# A minibinder against a Microbulbifer fimbrial protein

The starting design is an 87-residue minibinder that rests its first and fourth helices against a fimbrial protein from Microbulbifer.

Target sequence: MKIANFIKIFTLLFVALPFNNALAVGELTCTASADISYSPGLRLFSQQTDISFDVDYSGCTSLTGSTITGGSRSGSFTGSRSCLALPPSGSATIEIYWDNGQTSVVDATTQSTDTAGQTVHLLTGPIISGPFAGLTFSEQLVQASLDLLSCLVAPGVESQTGIGVMEIL

Starting design: MNKKLVRLLFKMFMAQLEAYMKKSGKAKNKKFKKLVKKVIKADTSKERKKYIKKLAKFMDTEAEKRKLYRVFVAVEKLAKELNKALQ

Folding the sequences together gives this model.
Amino acid sequence: MKIANFIKIFTLLFVALPFNNALAVGELTCTASADISYSPGLRLFSQQTDISFDVDYSGCTSLTGSTITGGSRSGSFTGSRSCLALPPSGSATIEIYWDNGQTSVVDATTQSTDTAGQTVHLLTGPIISGPFAGLTFSEQLVQASLDLLSCLVAPGVESQTGIGVMEIL
Amino acid sequence: MNKKLVRLLFKMFMAQLEAYMKKSGKAKNKKFKKLVKKVIKADTSKERKKYIKKLAKFMDTEAEKRKLYRVFVAVEKLAKELNKALQ
Repeated sequence: MKIANFIKIFTLLFVALPFNNALAVGELTCTASADISYSPGLRLFSQQTDISFDVDYSGCTSLTGSTITGGSRSGSFTGSRSCLALPPSGSATIEIYWDNGQTSVVDATTQSTDTAGQTVHLLTGPIISGPFAGLTFSEQLVQASLDLLSCLVAPGVESQTGIGVMEIL
Repeated sequence: MNKKLVRLLFKMFMAQLEAYMKKSGKAKNKKFKKLVKKVIKADTSKERKKYIKKLAKFMDTEAEKRKLYRVFVAVEKLAKELNKALQ
């Protein structure tokens, strides 16, 4: 109850509560879990590879009364990849299949950064149709560090996992 | 010290470099092949770095040279970590 006492005192000093709205409690917040496959596997030097991904959304919560508790997105494409290079930035149309059987479409941009040896992927953009249309989709995925030894031996890194958070704001 | 492990790691690294360089035809060059063998047989990090710098001259772009150096640094770090773990 110590936190509740501090909140009461702080609330008396700041009567307007736009700060609570600025905490960005979204329309929907989910855990994201990604599985990524590469064929051929990732090696030390770049080569064209077929990339497939499956992202599962679970534990979804909403302050606005949405009953959606989960969903998924998946896809595949071909690109040049290696173990040590960041994926290029880009854009994609994403289809999210919700657990209630509905589909949202997102016009997303993708960016990747390397932080302390982990690759972080950020996907953001407007939801253009289906549930949550007009809101902003935001997803941050952290990929597990690649085992460099796996990059040295055939067939290379054939799969990779990531975890993160998806929010609709 | 596990010198055999280090040579195996650099043999694997060099094999992938040779495969990468095949598309430019440079993997057939006698000087390139000699440098590859020198990297694998080198006993010190300084010697390997010297021969990697010479191998970088076969790259067409600065981006390729930077990638080669990044891979070298990563494999050197892996070799040091594995030797430490096997103590």

On helix 1, the binder's Phe13, Leu17 and Tyr20 meet the target loop carrying Leu44 and Phe45, Met12 lies against target Leu152 and Val153, and Gln16 bridges the two regions. On helix 4, Lys67, Leu68, Arg70 and Val71 cover the same loop and target Leu84, while Leu78 reaches a short target helix at Leu148 and Leu149.

All structures and outcomes here are computed predictions, not measurements. Each mutant is built on the current lead, the best design so far, and substitutions always refer to the binder.

## p.Leu78Met

Leu78 rests on target Leu148 and Leu149. The predicted effect of p.Leu78Met on binding is unfavorable, and the starting design remains the lead. Methionine keeps both partners and also reaches target Leu152, so lost contacts are not the explanation. Branched, less flexible leucine may simply fit this patch better.

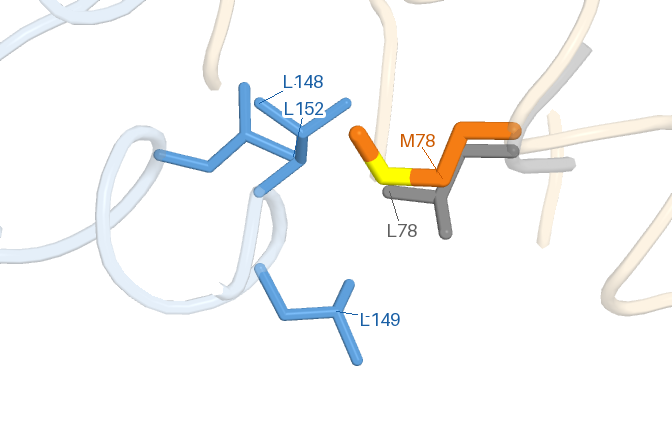
Close-up of p.Leu78Met with target Leu148, Leu149 and Leu152, showing the old side chain in gray, the new one in orange and target residues in blue. Throughout, dashed lines are the polar contacts of just the one model drawn; a bond that most other predictions lack is treated as absent in the text.

## p.Leu9Phe/p.Phe13Arg

Leu9 grazes target Leu149 and Leu152, and Phe13 lies against target Leu44 and Phe45. The predicted affinity of this mutant trails that of the current lead by a wide margin, with no reliable placement on the target. A charge against two hydrophobic side chains is a plausible cause, although the bulkier residue at position 9 could contribute.

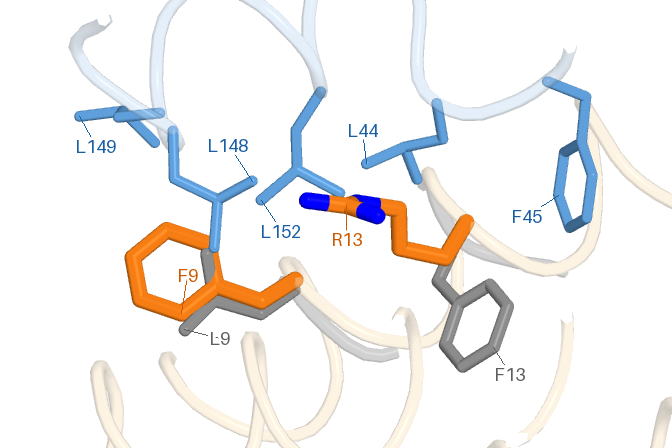
p.Leu9Phe/p.Phe13Arg overlaid on the earlier pose, with target Leu44, Phe45, Leu148, Leu149 and Leu152.

## p.Leu8Lys/p.Arg70Lys

Leu8 has no consistent target partner, while Arg70 leans on target Leu84. Predicted binding holds about steady, and the lead is unchanged. Lys8 also stays clear of the target, and Lys70 packs against Leu84 and hydrogen-bonds to its backbone. Lysine and arginine both offer a nonpolar stem with a positive tip, which probably lets either serve.

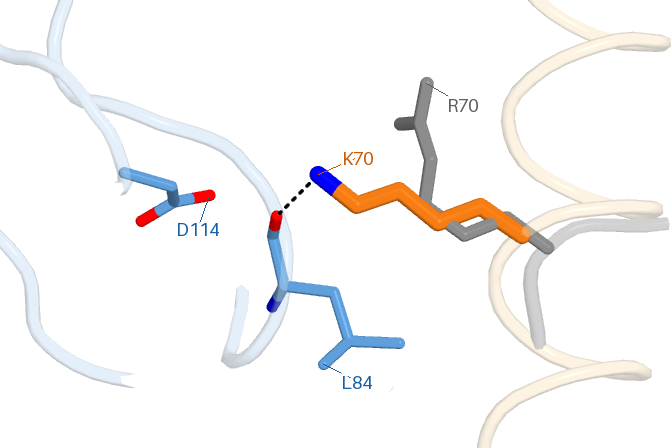
p.Arg70Lys with target Leu84 and Asp114.

## p.Leu8Lys/p.Phe13Met

Leu8 sits outside the interface, and the Phe13 ring meets target Leu44 and Phe45. Modelled engagement of the target intensifies, and this mutant becomes the current lead. Met13 keeps both partners, Lys8 makes no regular contact, and the binder's Arg70 gains a salt bridge to target Asp114. Flexible methionine may settle against the loop more easily than a rigid ring, but neither substitution is tested alone, so the credit is shared.

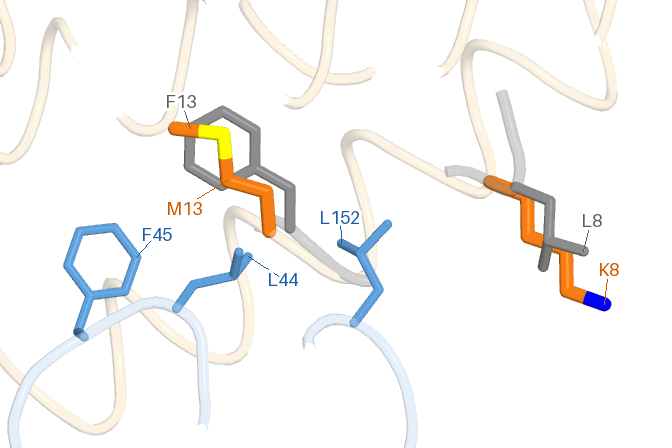
p.Leu8Lys/p.Phe13Met with target Leu44, Phe45 and Leu152.

## p.Leu9Ile/p.Leu78Pro

In the current lead, Leu9 brushes target Leu152 and Leu78 covers target Leu148 and Leu149. This mutant's predicted binding is weaker than the lead's. Ile9 keeps the faint contact, but Pro78 only skims Leu148. Proline is short and disrupts helical hydrogen bonding, making it the likelier culprit. New packing of binder Ala74 on target Leu84 and binder Val75 on target Leu44 evidently does not compensate.

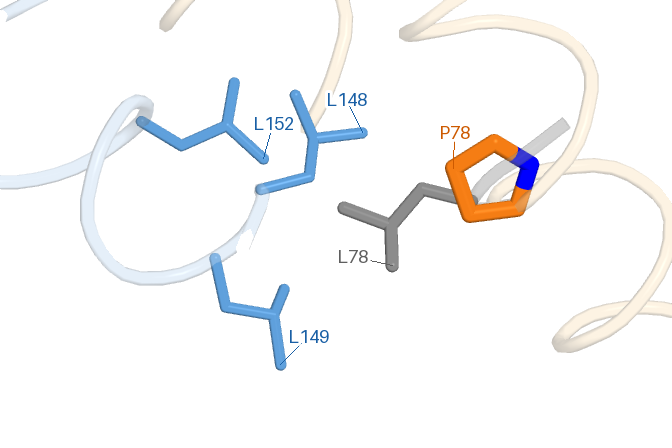
p.Leu78Pro with target Leu148, Leu149 and Leu152.

## p.Arg70Lys/p.Val71Ala

Arg70 packs against target Leu84, hydrogen-bonds to its backbone and pairs with target Asp114. Val71 nestles among target Leu44, Phe45 and Leu84. Benchmarked against the current lead, the mutant ranks about equally for predicted binding and is not kept. Lys70 retains the Leu84 interactions without the salt bridge, and Ala71 touches only Phe45. This suggests that neither the salt bridge nor valine's full bulk is essential.

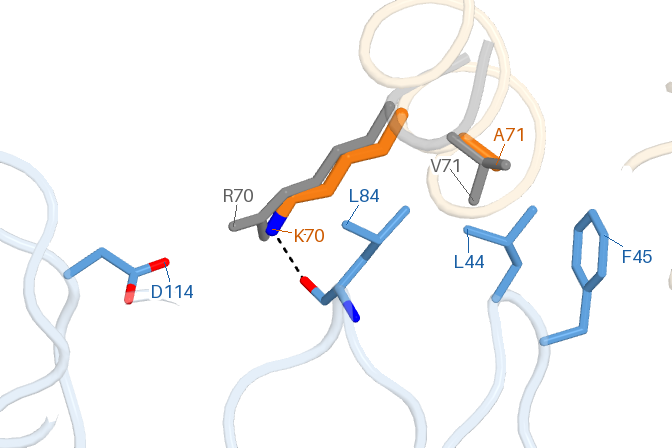
p.Arg70Lys/p.Val71Ala with target Leu44, Phe45, Leu84 and Asp114.

## p.Gln16Tyr/p.Leu68Ile

Gln16 lies along target Arg43, Leu44 and Phe45 and hydrogen-bonds to the backbone of target Leu44, Cys151 and Leu152. Leu68 touches target Phe45. The predicted effect is strongly unfavorable, and no dependable complex emerges. Glutamine's amide both donates and accepts hydrogen bonds, in an arrangement that a large tyrosine ring probably cannot copy. The altered branching at position 68 may add to the loss.

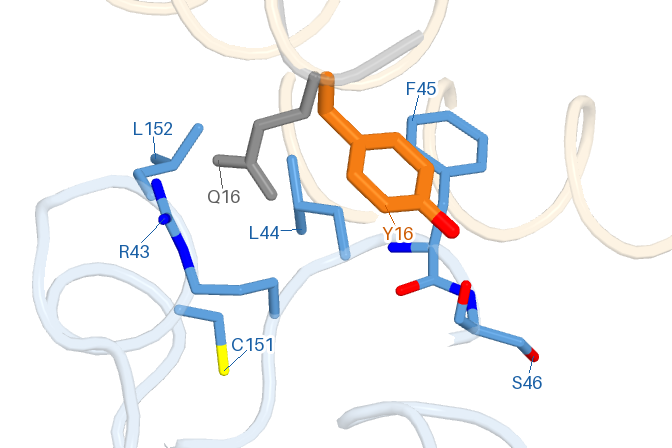
p.Gln16Tyr overlaid on the earlier pose, with target Arg43, Leu44, Phe45, Cys151 and Leu152.

## p.Arg7Lys

Arg7 makes no lasting contact with the target. The predicted affinity conferred by p.Arg7Lys roughly equals that of the current lead, which stays in place. Lys7 is likewise uninvolved. The binder's Arg70 loses its hydrogen bond to target Leu84 and its salt bridge to target Asp114, again suggesting that these links count for little.

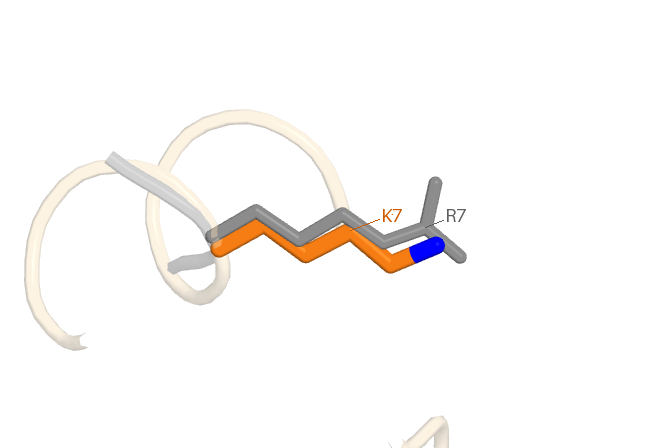
p.Arg7Lys, with no target residue near enough to draw.

## p.Val71Arg

Val71 occupies the space between target Leu44, Phe45 and Leu84. With arginine there, predicted binding worsens sharply and the binder finds no convincing pose. A long, charged side chain would probably crowd this nonpolar hollow and give up water without gaining a countercharge. Alongside the earlier alanine mutant, this implies that the site accepts a smaller residue far more readily than a large charged one.

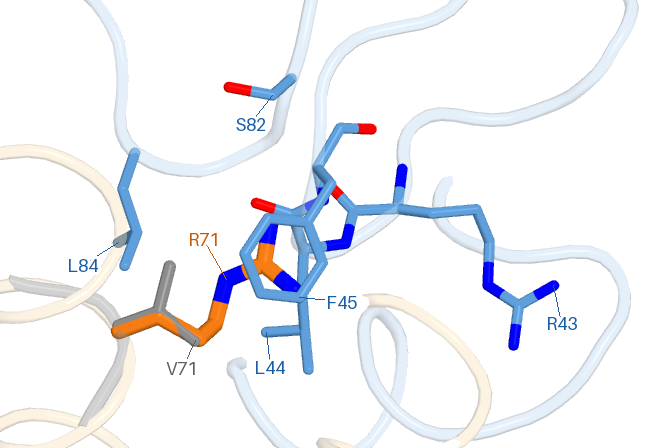
p.Val71Arg overlaid on the earlier pose, with target Arg43, Leu44, Phe45, Ser82 and Leu84.

## p.Tyr20Trp/p.Ala74Gly

Tyr20 packs against target Phe45, and Ala74 against target Leu148. Modelled engagement of the target wanes. Trp20 still meets Phe45, but Gly74 hardly reaches Leu148, and the binder's Val71 loses target Leu84. Glycine removes a methyl group and tends to loosen helices, while the larger ring may shift the fit. Either could be responsible.

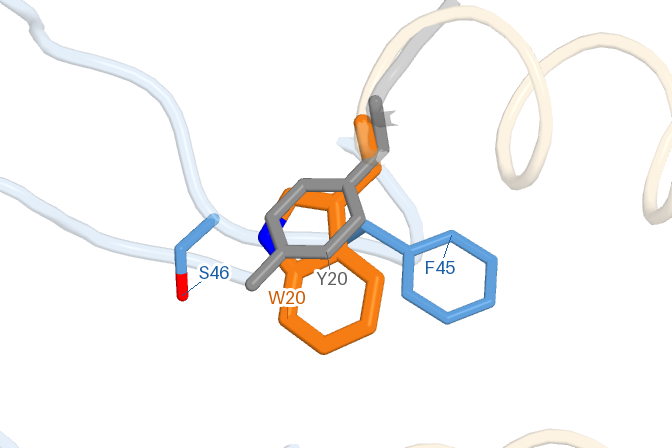
p.Tyr20Trp with target Phe45 and Ser46.

## p.Leu9Trp/p.Val71Ile

Leu9 lightly touches target Leu152, and Val71 contacts target Leu44, Phe45 and Leu84. Binding of this mutant is predicted to be weaker than that of the current lead. Trp9 now rests on target Leu149, and Ile71 keeps all three partners. The contacts do not explain the decline, though added bulk at either position might hinder close seating.

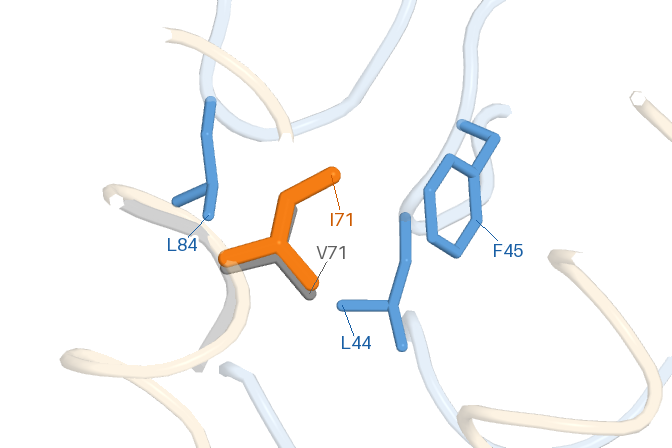
p.Val71Ile with target Leu44, Phe45 and Leu84.

## p.Tyr20Ala/p.Leu78Asn

Tyr20 flanks target Phe45, while Leu78 sits on target Leu148 and Leu149. Against the current lead, the mutant ranks far lower for predicted binding, and its position on the target is uncertain. Alanine removes an aromatic surface and asparagine presents a polar amide to two leucines. Two hydrophobic anchors are probably weakened at once, and their shares cannot be separated.

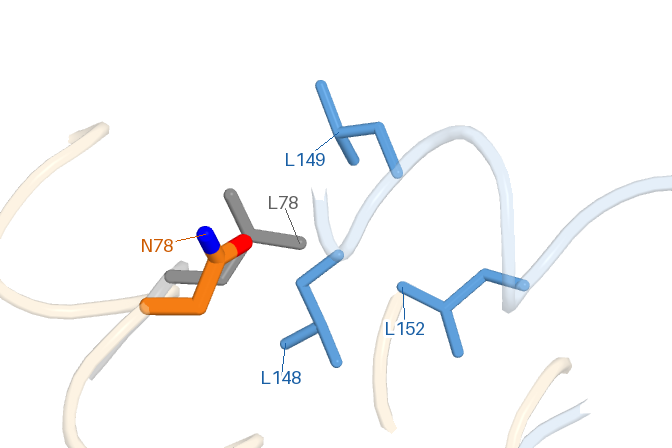
p.Leu78Asn with target Leu148, Leu149 and Leu152.

## p.Met12Phe/p.Ala74Lys

Met12 lies across target Leu152 and Val153, and Ala74 touches target Leu148. The computed effect on binding is unfavorable. Phe12 keeps both partners, whereas Lys74 contacts target Leu84 instead of Leu148. Lysine may be too long and polar for this spot, or the rigid ring may conform less well than methionine.

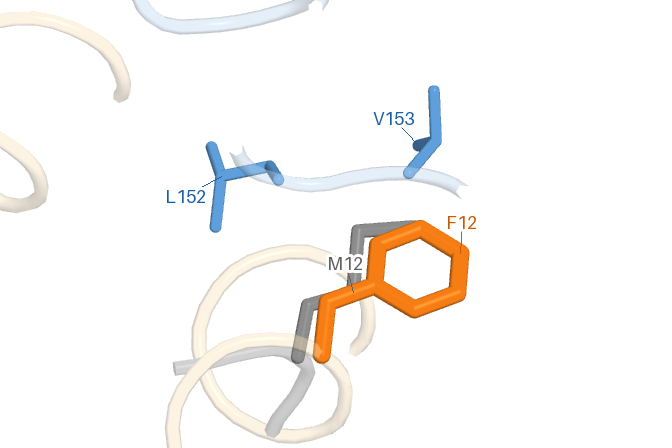
p.Met12Phe with target Leu152 and Val153.

## p.Gln16Met/p.Leu68Arg

Gln16 ties together the backbone of target Leu44, Cys151 and Leu152, and Leu68 borders target Phe45. The mutant's expected affinity falls far behind that of the current lead, with no trustworthy binding pose. Methionine is close to glutamine in size but lacks its amide, and arginine brings a charge to a hydrophobic contact. Both plausibly do harm.

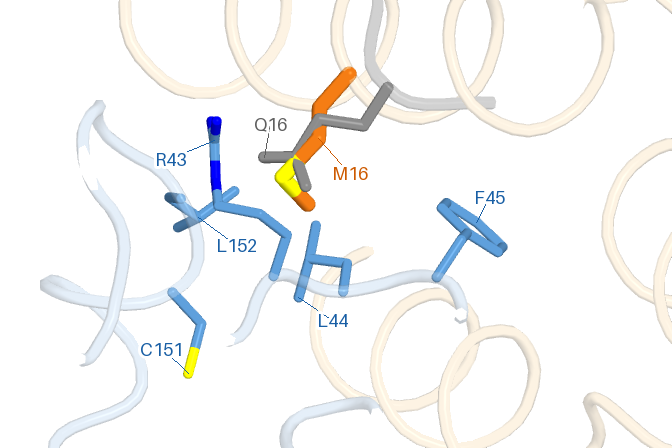
p.Gln16Met overlaid on the earlier pose, with target Arg43, Leu44, Phe45, Cys151 and Leu152.

## p.Tyr69Phe

Tyr69 is on helix 4 but has no regular target partner. With p.Tyr69Phe, predicted binding stays about the same, and the lead stands. Phe69 also remains off the interface, so the missing hydroxyl presumably has no binding role.

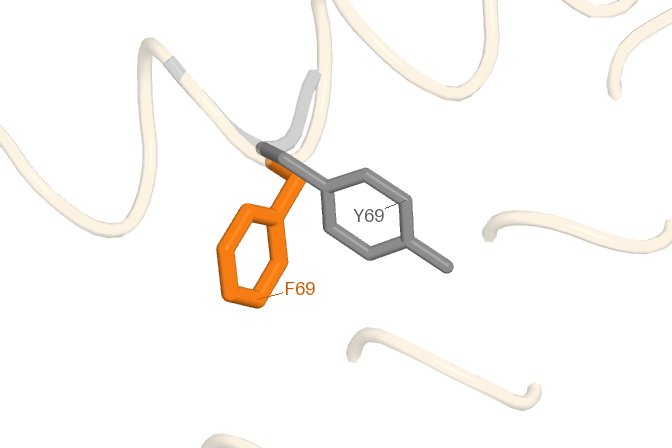
p.Tyr69Phe, with no target residue within drawing range.

## p.Lys67Glu

Lys67 forms a hydrogen bond with target Ser46. Engagement by the p.Lys67Glu mutant is predicted to intensify, and it becomes the current lead. Glu67 hydrogen-bonds to both the side chain and backbone of Ser46, and packs against that residue and target Phe45. Unlike lysine's amine, a carboxylate can accept hydrogen bonds from a hydroxyl and a backbone NH, which likely explains the gain. Elsewhere, binder Ala74 picks up target Leu84, while binder Arg70 gives up its polar links to target Leu84 and Asp114.

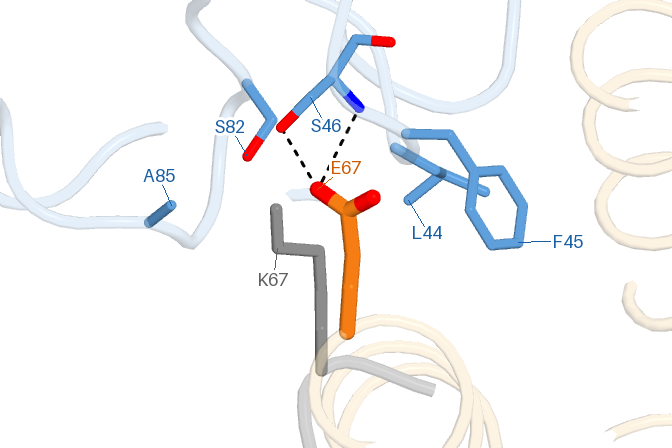
p.Lys67Glu with target Leu44, Phe45, Ser46, Ser82 and Ala85.

## p.Met12Leu/p.Gln16Val

Met12 covers target Leu152 and Val153, next to Gln16 and its hydrogen bonds to the target backbone. This mutant's predicted binding is far weaker than the current lead's, and no credible pose remains. Valine is short and its side chain cannot hydrogen-bond, so losing the glutamine is the likelier cause, though Leu12 may contribute.

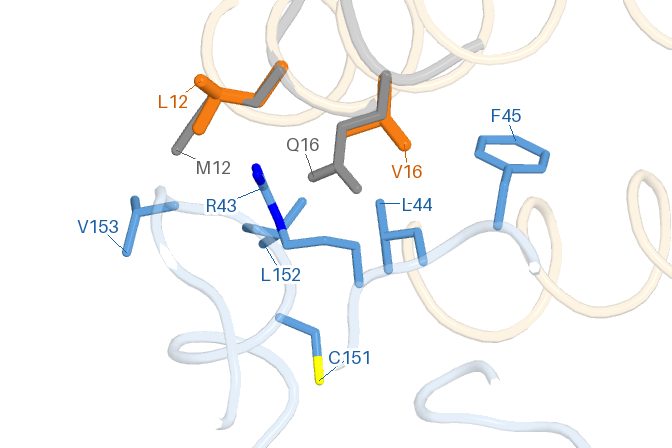
p.Met12Leu/p.Gln16Val overlaid on the earlier pose, with target Arg43, Leu44, Phe45, Cys151, Leu152 and Val153.

## The resulting design

The best design overall carries p.Leu8Lys/p.Phe13Met/p.Lys67Glu. It ranks far above the starting design for predicted binding, and its interface is modelled with confidence.

Final sequence: MNKKLVRKLFKMMMAQLEAYMKKSGKAKNKKFKKLVKKVIKADTSKERKKYIKKLAKFMDTEAEKRELYRVFVAVEKLAKELNKALQ

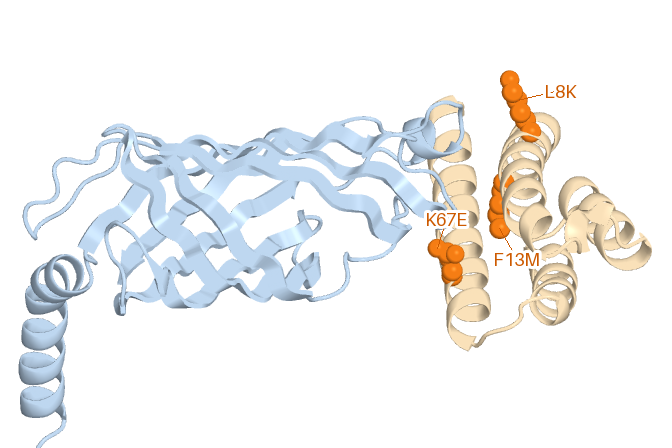
The whole final complex, with the target in pale blue, the binder in pale orange and side chains that differ from the start as orange spheres.

## What this target wants from a binder

The predictions favor a hydrophobic collar around target Leu44 and Phe45, formed by the binder's Met13, Leu17, Tyr20, Leu68 and Val71. Position 71 suits a small nonpolar residue, valine or alanine. On the target's short helix, they favor Leu78 against Leu148 and Leu149 and Met12 against Leu152 and neighboring Val153, with alanine retained at binder position 74.

Two polar binder residues complete the preferred interface. Gln16 links two stretches of target backbone, and every mutant replacing it is predicted to bind far worse, although each also carries a second substitution. Glu67 grips target Ser46 and gives the only predicted gain traceable to a single substitution. Binder position 70 appears to accept arginine or lysine against target Leu84, with no need for a salt bridge, and conservative changes at positions 7 and 69 make little difference.

The predictions argue against arginine at binder position 71 and, from paired substitutions, at 13 and 68. They also disfavor mutants with proline or glycine in the contact face of helix 4, asparagine at 78, or larger aromatic rings at 9, 12 or 20. Extra contacts alone do not ensure better predicted binding, as methionine at 78 shows.